Researcher: The target is a bacterial acyl carrier protein: MASTESKVRDLVNQHLSLDREPDFDVGLGESDVSSVDAVAFVKKVGEAFGVEIPAEQVAQFQNLRDLVNYLDSQAA

The starting binder is an antibody Fv, numbered sequentially along each chain: VH: EVQLQESGPSLVKPSQTLSLTCSVTGDSVTSDEWSWIRKFPGNKLEYMGYISLDGNTFYHPSLKSRISITRDTSKNQYYLQLNSVTTEDTATYYCARGSLDYWGQGTSVTVSS VL: DIVLTQSPATLSVTPGDSVSLSCRASQSVKLFLHWYQQKSHESPRLLIKYASDLMSGIPSRFSGSGSGTDFTLSINSVETEDFGMYFCQQDETDLITFGGGTKLEIK

This is the structural model for those sequences.
Amino acid sequence: MASTESKVRDLVNQHLSLDREPDFDVGLGESDVSSVDAVAFVKKVGEAFGVEIPAEQVAQFQNLRDLVNYLDSQAA
Amino acid sequence: EVQLQESGPSLVKPSQTLSLTCSVTGDSVTSDEWSWIRKFPGNKLEYMGYISLDGNTFYHPSLKSRISITRDTSKNQYYLQLNSVTTEDTATYYCARGSLDYWGQGTSVTVSS
Amino acid sequence: DIVLTQSPATLSVTPGDSVSLSCRASQSVKLFLHWYQQKSHESPRLLIKYASDLMSGIPSRFSGSGSGTDFTLSINSVETEDFGMYFCQQDETDLITFGGGTKLEIK
Repeated sequence: MASTESKVRDLVNQHLSLDREPDFDVGLGESDVSSVDAVAFVKKVGEAFGVEIPAEQVAQFQNLRDLVNYLDSQAA
Repeated sequence: EVQLQESGPSLVKPSQTLSLTCSVTGDSVTSDEWSWIRKFPGNKLEYMGYISLDGNTFYHPSLKSRISITRDTSKNQYYLQLNSVTTEDTATYYCARGSLDYWGQGTSVTVSS
Repeated sequence: DIVLTQSPATLSVTPGDSVSLSCRASQSVKLFLHWYQQKSHESPRLLIKYASDLMSGIPSRFSGSGSGTDFTLSINSVETEDFGMYFCQQDETDLITFGGGTKLEIK
């Protein structure tokens, strides 16, 4: 399990209580996740990847795909 | 509750192909990554490879020429094929979900003349 | 390959003792380090993900710490059901690797 998407999927399953398999292309505001839980989740993701994700960057994410793309951009 | 169960032969002769089946219940083989792991005598664990959500595979480099992982979505099963086995392939084989949170019970395979 | 080195190879303890098991990676795995317990004739059981996240149903006497290359599994007040093998595992890369294990046994 090495792809950024696979790791983020696993973190979603570990730290969020979703009814369904996460859809990375659906908007974060359309999920069953509160804004407090979403912020806490992004913090856990940043810790796992060793990446600091600024609050202004988090505010720009529209879906989990954006988070995955951001994490990939930080690996370089 | 996700459950995995390995099935296949317990004895295989050298140079033959080892074929194992993992039957999955409580989840779909198309909704996650699915792995094969083996444990050698002496408690050494080796990750063998996975099949991903979209059907792509990853294989341990030392096995790449001999291993195949496939799936049958209609049966909700996935498979291990290991060609040209030797006595060094004697191990307990496990199937597991890609996050390695659910494992089968394991199946002991001996490669011997 | 990322090599995970576990120490000690064996820990002999009396129930009630507290112990720490070490796992060291040959290069940084960040927090992509996980801990398993395997008892005789059983499958591995996932205890801790991401170095420190305790899995549901695992007793709170288990805890994990560390990041990068140096990781510790701690068991506070070992119980008789805790004896067995403990493995660390990394998945920072596609080539997933396991440590050689630490055997926790009764003194």

How does it sit?

Modeller: The structures and binding effects are all computed, and none has been tested experimentally. The light chain makes most of the contact. Its Lys30, Leu31 and Phe32 cover the target's Glu47, Ala48 and Phe49, while its Lys49, Tyr50 and Asp53 meet the target helix bearing Asp10, Leu11 and His15. Light Glu92 pairs with target Lys7, and light Asp94 hydrogen-bonds to the backbone of target Ala2. Heavy Glu33 bonds to target Ser6.

Researcher: Do heavy tyrosine 50 to phenylalanine, light phenylalanine 32 to histidine and light lysine 49 to tyrosine loosen the hold?

Modeller: Yes, the predicted hold is reduced, and the binder cannot be placed reliably. Light Phe32 lay against target Lys7, Ala48 and Phe49, and light Lys49 formed a salt bridge with target Asp10. A more polar ring or the lost charge could each be responsible. The start remains the current lead.

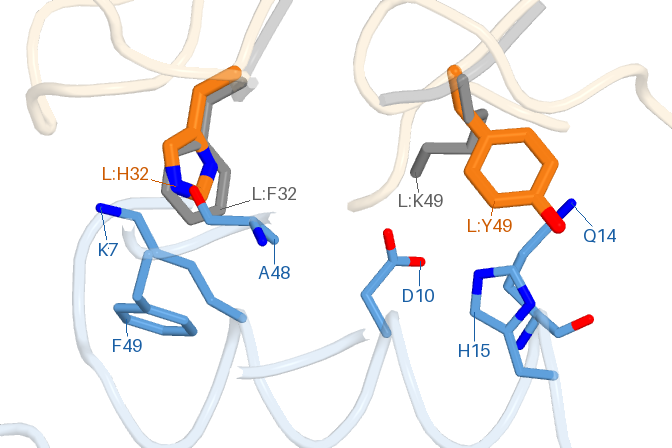
Light phenylalanine 32 to histidine and lysine 49 to tyrosine, overlaid on the earlier pose near target Lys7, Asp10 and Phe49, with old side chains gray, new ones orange and target residues blue. These views use one predicted model apiece and draw its polar contacts as dashes; the text goes by what most predictions agree on, which may be fewer bonds.

Researcher: Give me a call on light methionine 55 to glutamine with light aspartate 91 to serine.

Modeller: Keep; predicted binding improves, and this becomes the current lead. Light position 55 only brushes target Gln14 before and after, and light 91 stays in faint contact with target Met1 and Lys7. The contacts don't explain the gain.

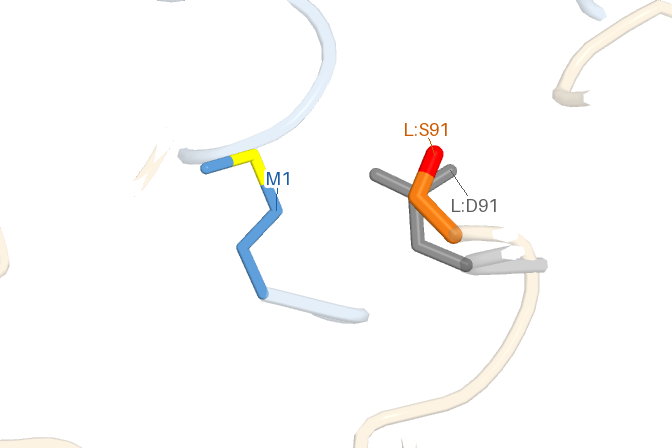
Light aspartate 91 to serine, near target Met1.

Researcher: Are heavy glycine 98 to phenylalanine, light leucine 31 to isoleucine and light threonine 93 to tyrosine bad news?

Modeller: Yes, very bad news for predicted binding, with no dependable pose, so they are dropped. Heavy Gly98 and light Thr93 grazed target Met1, where large rings may not fit. Isoleucine also reshapes light Leu31, which rested on target Glu47 and Ala48. The causes can't be separated.

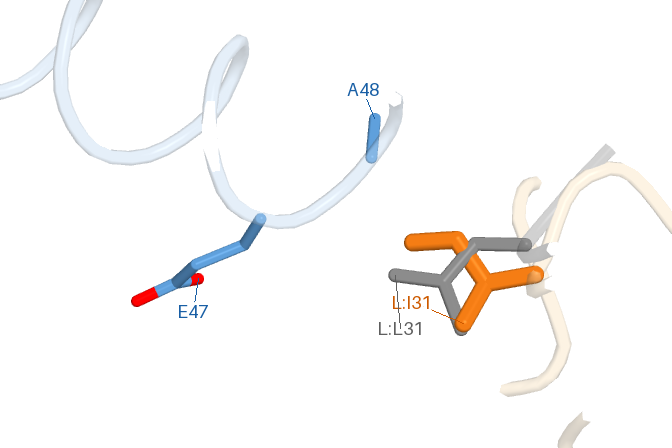
Light leucine 31 to isoleucine, near target Glu47 and Ala48.

Researcher: Do heavy leucine 53 to isoleucine, heavy serine 99 to alanine and light serine 91 back to aspartate compromise recognition?

Modeller: Yes, predicted recognition suffers, so the current lead stays. Both heavy positions remain marginal. Light Asp91 gains a hydrogen bond involving backbone with target Lys7, but light Glu92 loses its salt bridge to that lysine, and contacts with target Gln14 and Glu47 fade. The neighboring acids may compete.

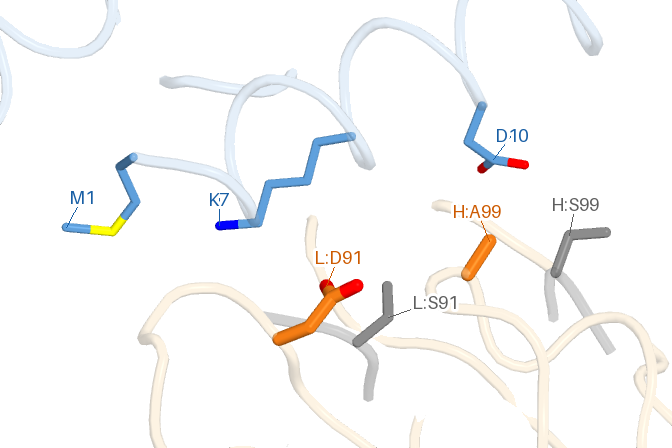
Light serine 91 to aspartate and heavy serine 99 to alanine, near target Met1, Lys7 and Asp10.

Researcher: Do heavy leucine 53 to proline and light tyrosine 50 to leucine weaken the hold?

Modeller: Yes, the modelled hold is weaker, and both are discarded. Light Leu50 still touches target Leu11 and Gln14 but lacks tyrosine's hydrogen bond to target Asp10. Heavy Pro53 makes no lasting contact, and light Asp94 lets go of target Ala2. Losing the flat ring or stiffening the heavy loop might shift the fit.

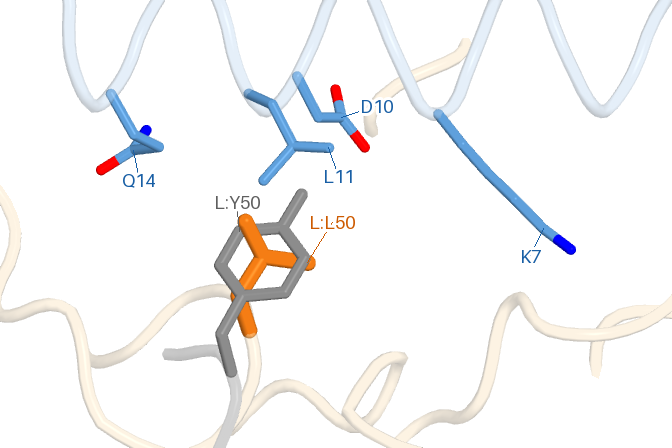
Light tyrosine 50 to leucine, near target Asp10, Leu11 and Gln14.

Researcher: Keep or cut heavy serine 99 to arginine with light serine 91 to tyrosine?

Modeller: Cut; predicted binding worsens. Both serines were barely involved. Heavy Arg99 now reaches target Asp10 and Asn13 and forms a salt bridge with target Glu21, while light Tyr91 leans on target Lys7. The added contacts don't explain the decline, though the bulk may carry a cost.

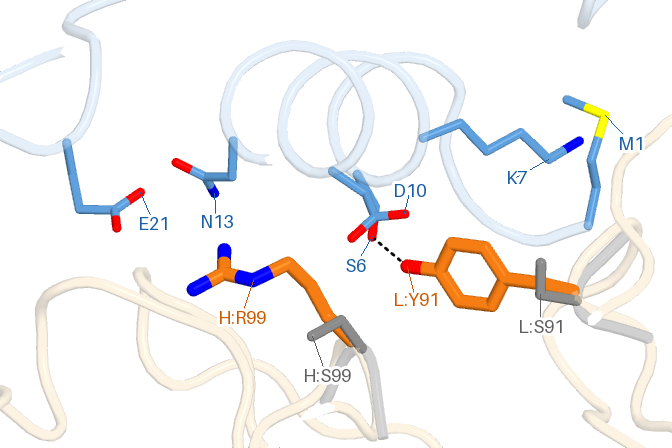
Heavy serine 99 to arginine and light serine 91 to tyrosine, near target Lys7, Asp10, Asn13 and Glu21.

Researcher: Is light aspartate 94 to lysine bad news?

Modeller: Yes, predicted binding falls sharply and no credible pose remains, so it is dropped. The aspartate sat against target Ala2 and hydrogen-bonded to its backbone. Lysine's side chain cannot accept such a bond, and its positive charge probably suits the target's nearby amino terminus poorly.

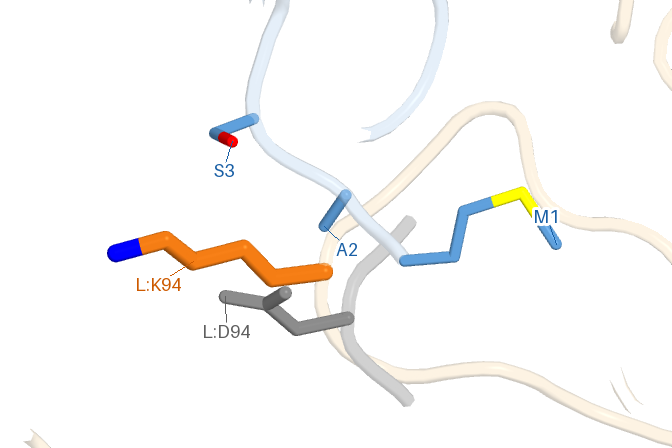
Light aspartate 94 to lysine, near target Met1, Ala2 and Ser3.

Researcher: Do light lysine 49 to asparagine and light aspartate 94 to phenylalanine compromise recognition?

Modeller: Yes, severely in the prediction, and the pose becomes uncertain. Asparagine has no charge to pair with target Asp10, and phenylalanine's ring cannot replace the hydrogen bond to target Ala2. Either loss could matter, and neither change is kept.

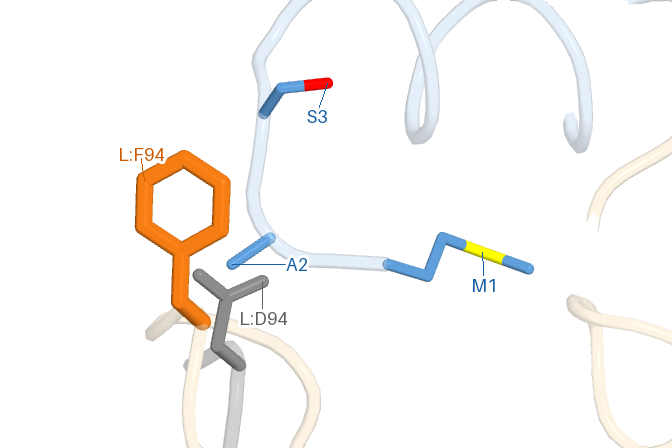
Light aspartate 94 to phenylalanine, near target Met1, Ala2 and Ser3.

Researcher: Does light tyrosine 50 to phenylalanine reduce the hold?

Modeller: No, the predicted hold becomes firmer, making this the current lead. The hydrogen bond to target Asp10 goes, yet the ring lies against target Asp10, Leu11 and Gln14. Since leucine here was part of a weaker design, I infer that the aromatic face matters more than the hydroxyl.

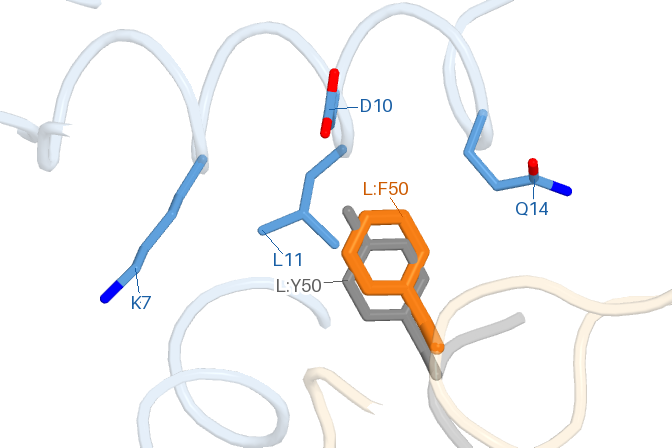
Light tyrosine 50 to phenylalanine, near target Asp10, Leu11 and Gln14.

Researcher: What's your call on light phenylalanine 50 back to tyrosine, light aspartate 53 to serine and light leucine 95 to alanine?

Modeller: Cut; predicted binding is far worse, with no trustworthy placement. This undoes the last gain and replaces light Asp53, which touched target Gln14 and hydrogen-bonded to target His15. Light Leu95 had no stable contact but might support its loop. No single change can be blamed.

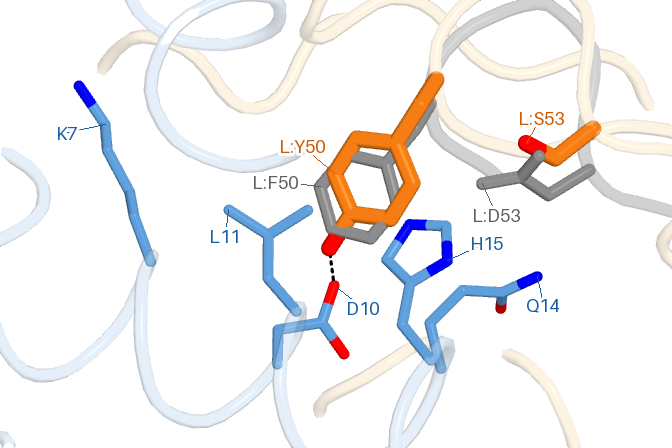
Light phenylalanine 50 to tyrosine and aspartate 53 to serine, near target Asp10, Gln14 and His15.

Researcher: Is light lysine 49 to valine bad news?

Modeller: Yes, the prediction is much worse and finds no reliable pose, so lysine stays. Short, neutral valine cannot form the salt bridge to target Asp10. Tyrosine and asparagine here also accompanied unsettled poses, which suggests this framework lysine anchors the interface.

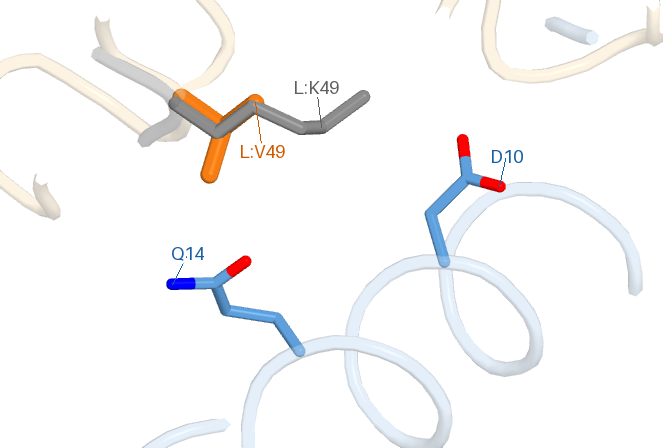
Light lysine 49 to valine, near target Asp10 and Gln14.

Researcher: Do heavy serine 99 to lysine, light aspartate 53 to serine and light aspartate 94 to isoleucine compromise recognition?

Modeller: Yes, predicted recognition declines, and the current lead stands. Light Ser53 keeps touching target Gln14 but loses the bond to target His15. Light Ile94 only skims target Met1 and Ala2, whose backbone the aspartate bonded. New contacts, heavy Lys99 with target Asn13 and light Lys49 with target Gln14, apparently don't compensate.

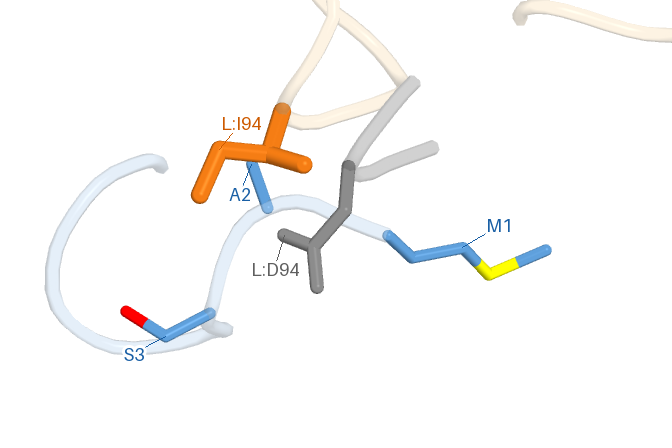
Light aspartate 94 to isoleucine, near target Met1, Ala2 and Ser3.

Researcher: Do heavy leucine 53 to arginine, heavy serine 99 to asparagine and light isoleucine 96 to valine loosen the hold?

Modeller: No, the computed hold tightens, and all three enter the current lead. Where leucine grazed target Arg9, heavy Arg53 lies against it despite their like charges and forms a salt bridge with target Glu21. Light Leu31 also gains a backbone bond to target Ala48, while the other two changes make little or no contact. The salt bridge is a plausible contributor, but it isn't isolated.

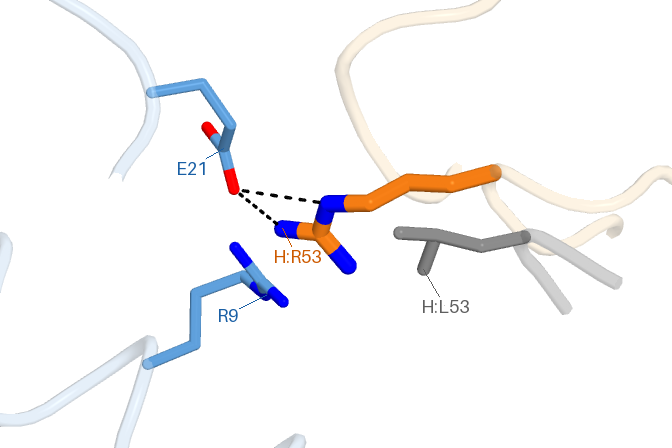
Heavy leucine 53 to arginine, near target Arg9 and Glu21.

Researcher: Keep or cut light glutamate 92 to aspartate with light leucine 95 to proline?

Modeller: Keep; predicted binding improves, so this is now the current lead. The shorter acid preserves both the salt bridge and the backbone hydrogen bond with target Lys7, and light 95 stays clear of the target. Heavy Glu33 regains its bond to target Ser6, and heavy Leu100 meets target Met1. Together the changes may reshape the loop and seat the heavy chain better.

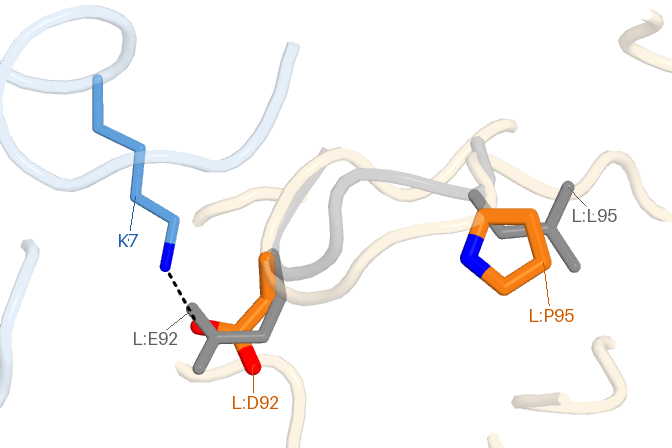
Light glutamate 92 to aspartate and leucine 95 to proline, with target Lys7.

Researcher: Are heavy tyrosine 50 to lysine, heavy arginine 53 to aspartate and light aspartate 92 to serine bad news?

Modeller: Yes, for predicted binding, and none is kept. Heavy Asp53 swaps a salt bridge with target Glu21 for one with target Arg9, and light Ser92 loses the charge pairing with target Lys7. Heavy Tyr50 covered target Met1 and bonded to its backbone; lysine does neither, and heavy Leu100 and light Val96 leave that methionine too. The losses seem to outweigh the new pairing.

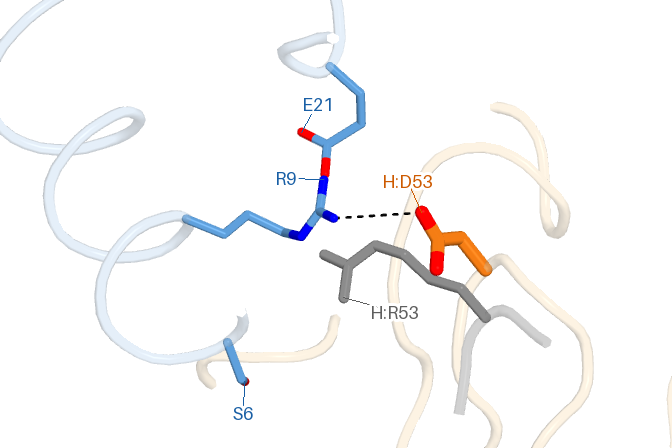
Heavy arginine 53 to aspartate, near target Ser6, Arg9 and Glu21.

Researcher: Do heavy serine 31 to lysine and light leucine 31 to asparagine compromise recognition?

Modeller: Yes, modelled recognition drops, and both are set aside. Heavy Lys31, like the serine, hardly reaches target Glu21. Light Asn31 keeps contact with target Ala48 but loses target Glu47, perhaps because it offers less nonpolar surface than leucine.

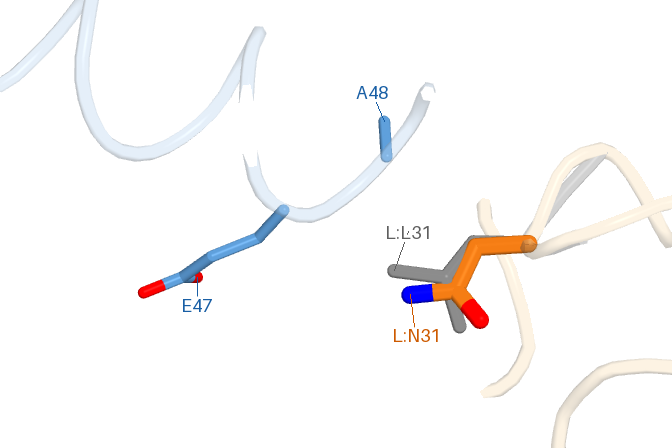
Light leucine 31 to asparagine, near target Glu47 and Ala48.

Researcher: Do heavy tyrosine 50 to arginine, light leucine 31 to tryptophan and light aspartate 94 to isoleucine reduce the hold?

Modeller: Yes, the predicted hold is greatly reduced and the placement is unresolved, so they are dropped. The changes remove the heavy tyrosine from target Met1 and the light aspartate from target Ala2, and tryptophan may crowd target Glu47 and Ala48. Their shares are unknown.

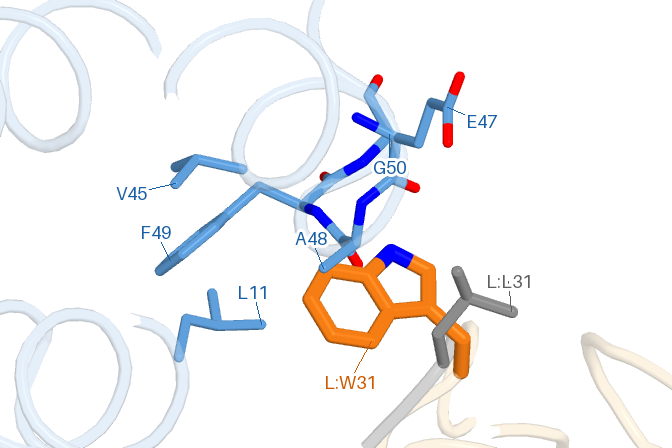
Light leucine 31 to tryptophan, overlaid on the earlier pose near target Glu47, Ala48 and Phe49.

Researcher: Which design comes out best?

Modeller: The current lead, whose predicted binding is far better than the start's, with a confidently modelled interface. It carries heavy Arg53 and Asn99, and light Phe50, Gln55, Ser91, Asp92, Pro95 and Val96. In its model, heavy Asn99 hydrogen-bonds to target Asp10, and light Gln55 to target Gln14.

Its sequence is: VH: EVQLQESGPSLVKPSQTLSLTCSVTGDSVTSDEWSWIRKFPGNKLEYMGYISRDGNTFYHPSLKSRISITRDTSKNQYYLQLNSVTTEDTATYYCARGNLDYWGQGTSVTVSS VL: DIVLTQSPATLSVTPGDSVSLSCRASQSVKLFLHWYQQKSHESPRLLIKFASDLQSGIPSRFSGSGSGTDFTLSINSVETEDFGMYFCQQSDTDPVTFGGGTKLEIK

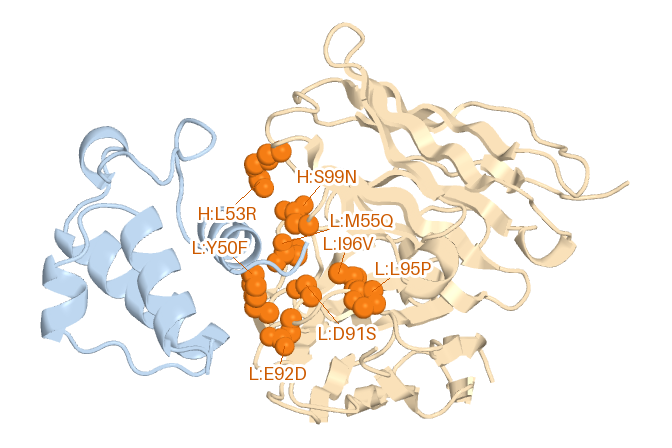
The whole final complex, with the target pale blue, the binder pale orange and side chains that differ from the start as orange spheres.

Researcher: What does this target want from a binder?

Modeller: The predictions favor lysine at light 49 for target Asp10, aspartate at light 94 for the backbone of target Ala2, and phenylalanine at light 50 over target Asp10, Leu11 and Gln14. Single changes support those three.

The rest is inferred from grouped changes. The predictions favor an acid at light 92 for target Lys7, aspartate at light 53 for target His15, and nonpolar light Leu31 and Phe32 against the target's Glu47 to Phe49 patch. On the heavy chain, they favor Tyr50 beside target Met1 and Arg53 reaching target Glu21.

They argue against neutralizing light 49, putting a positive or greasy side chain at light 94, or adding bulk at light 91 and heavy 98 and 99. Extra contacts alone don't guarantee better predicted binding.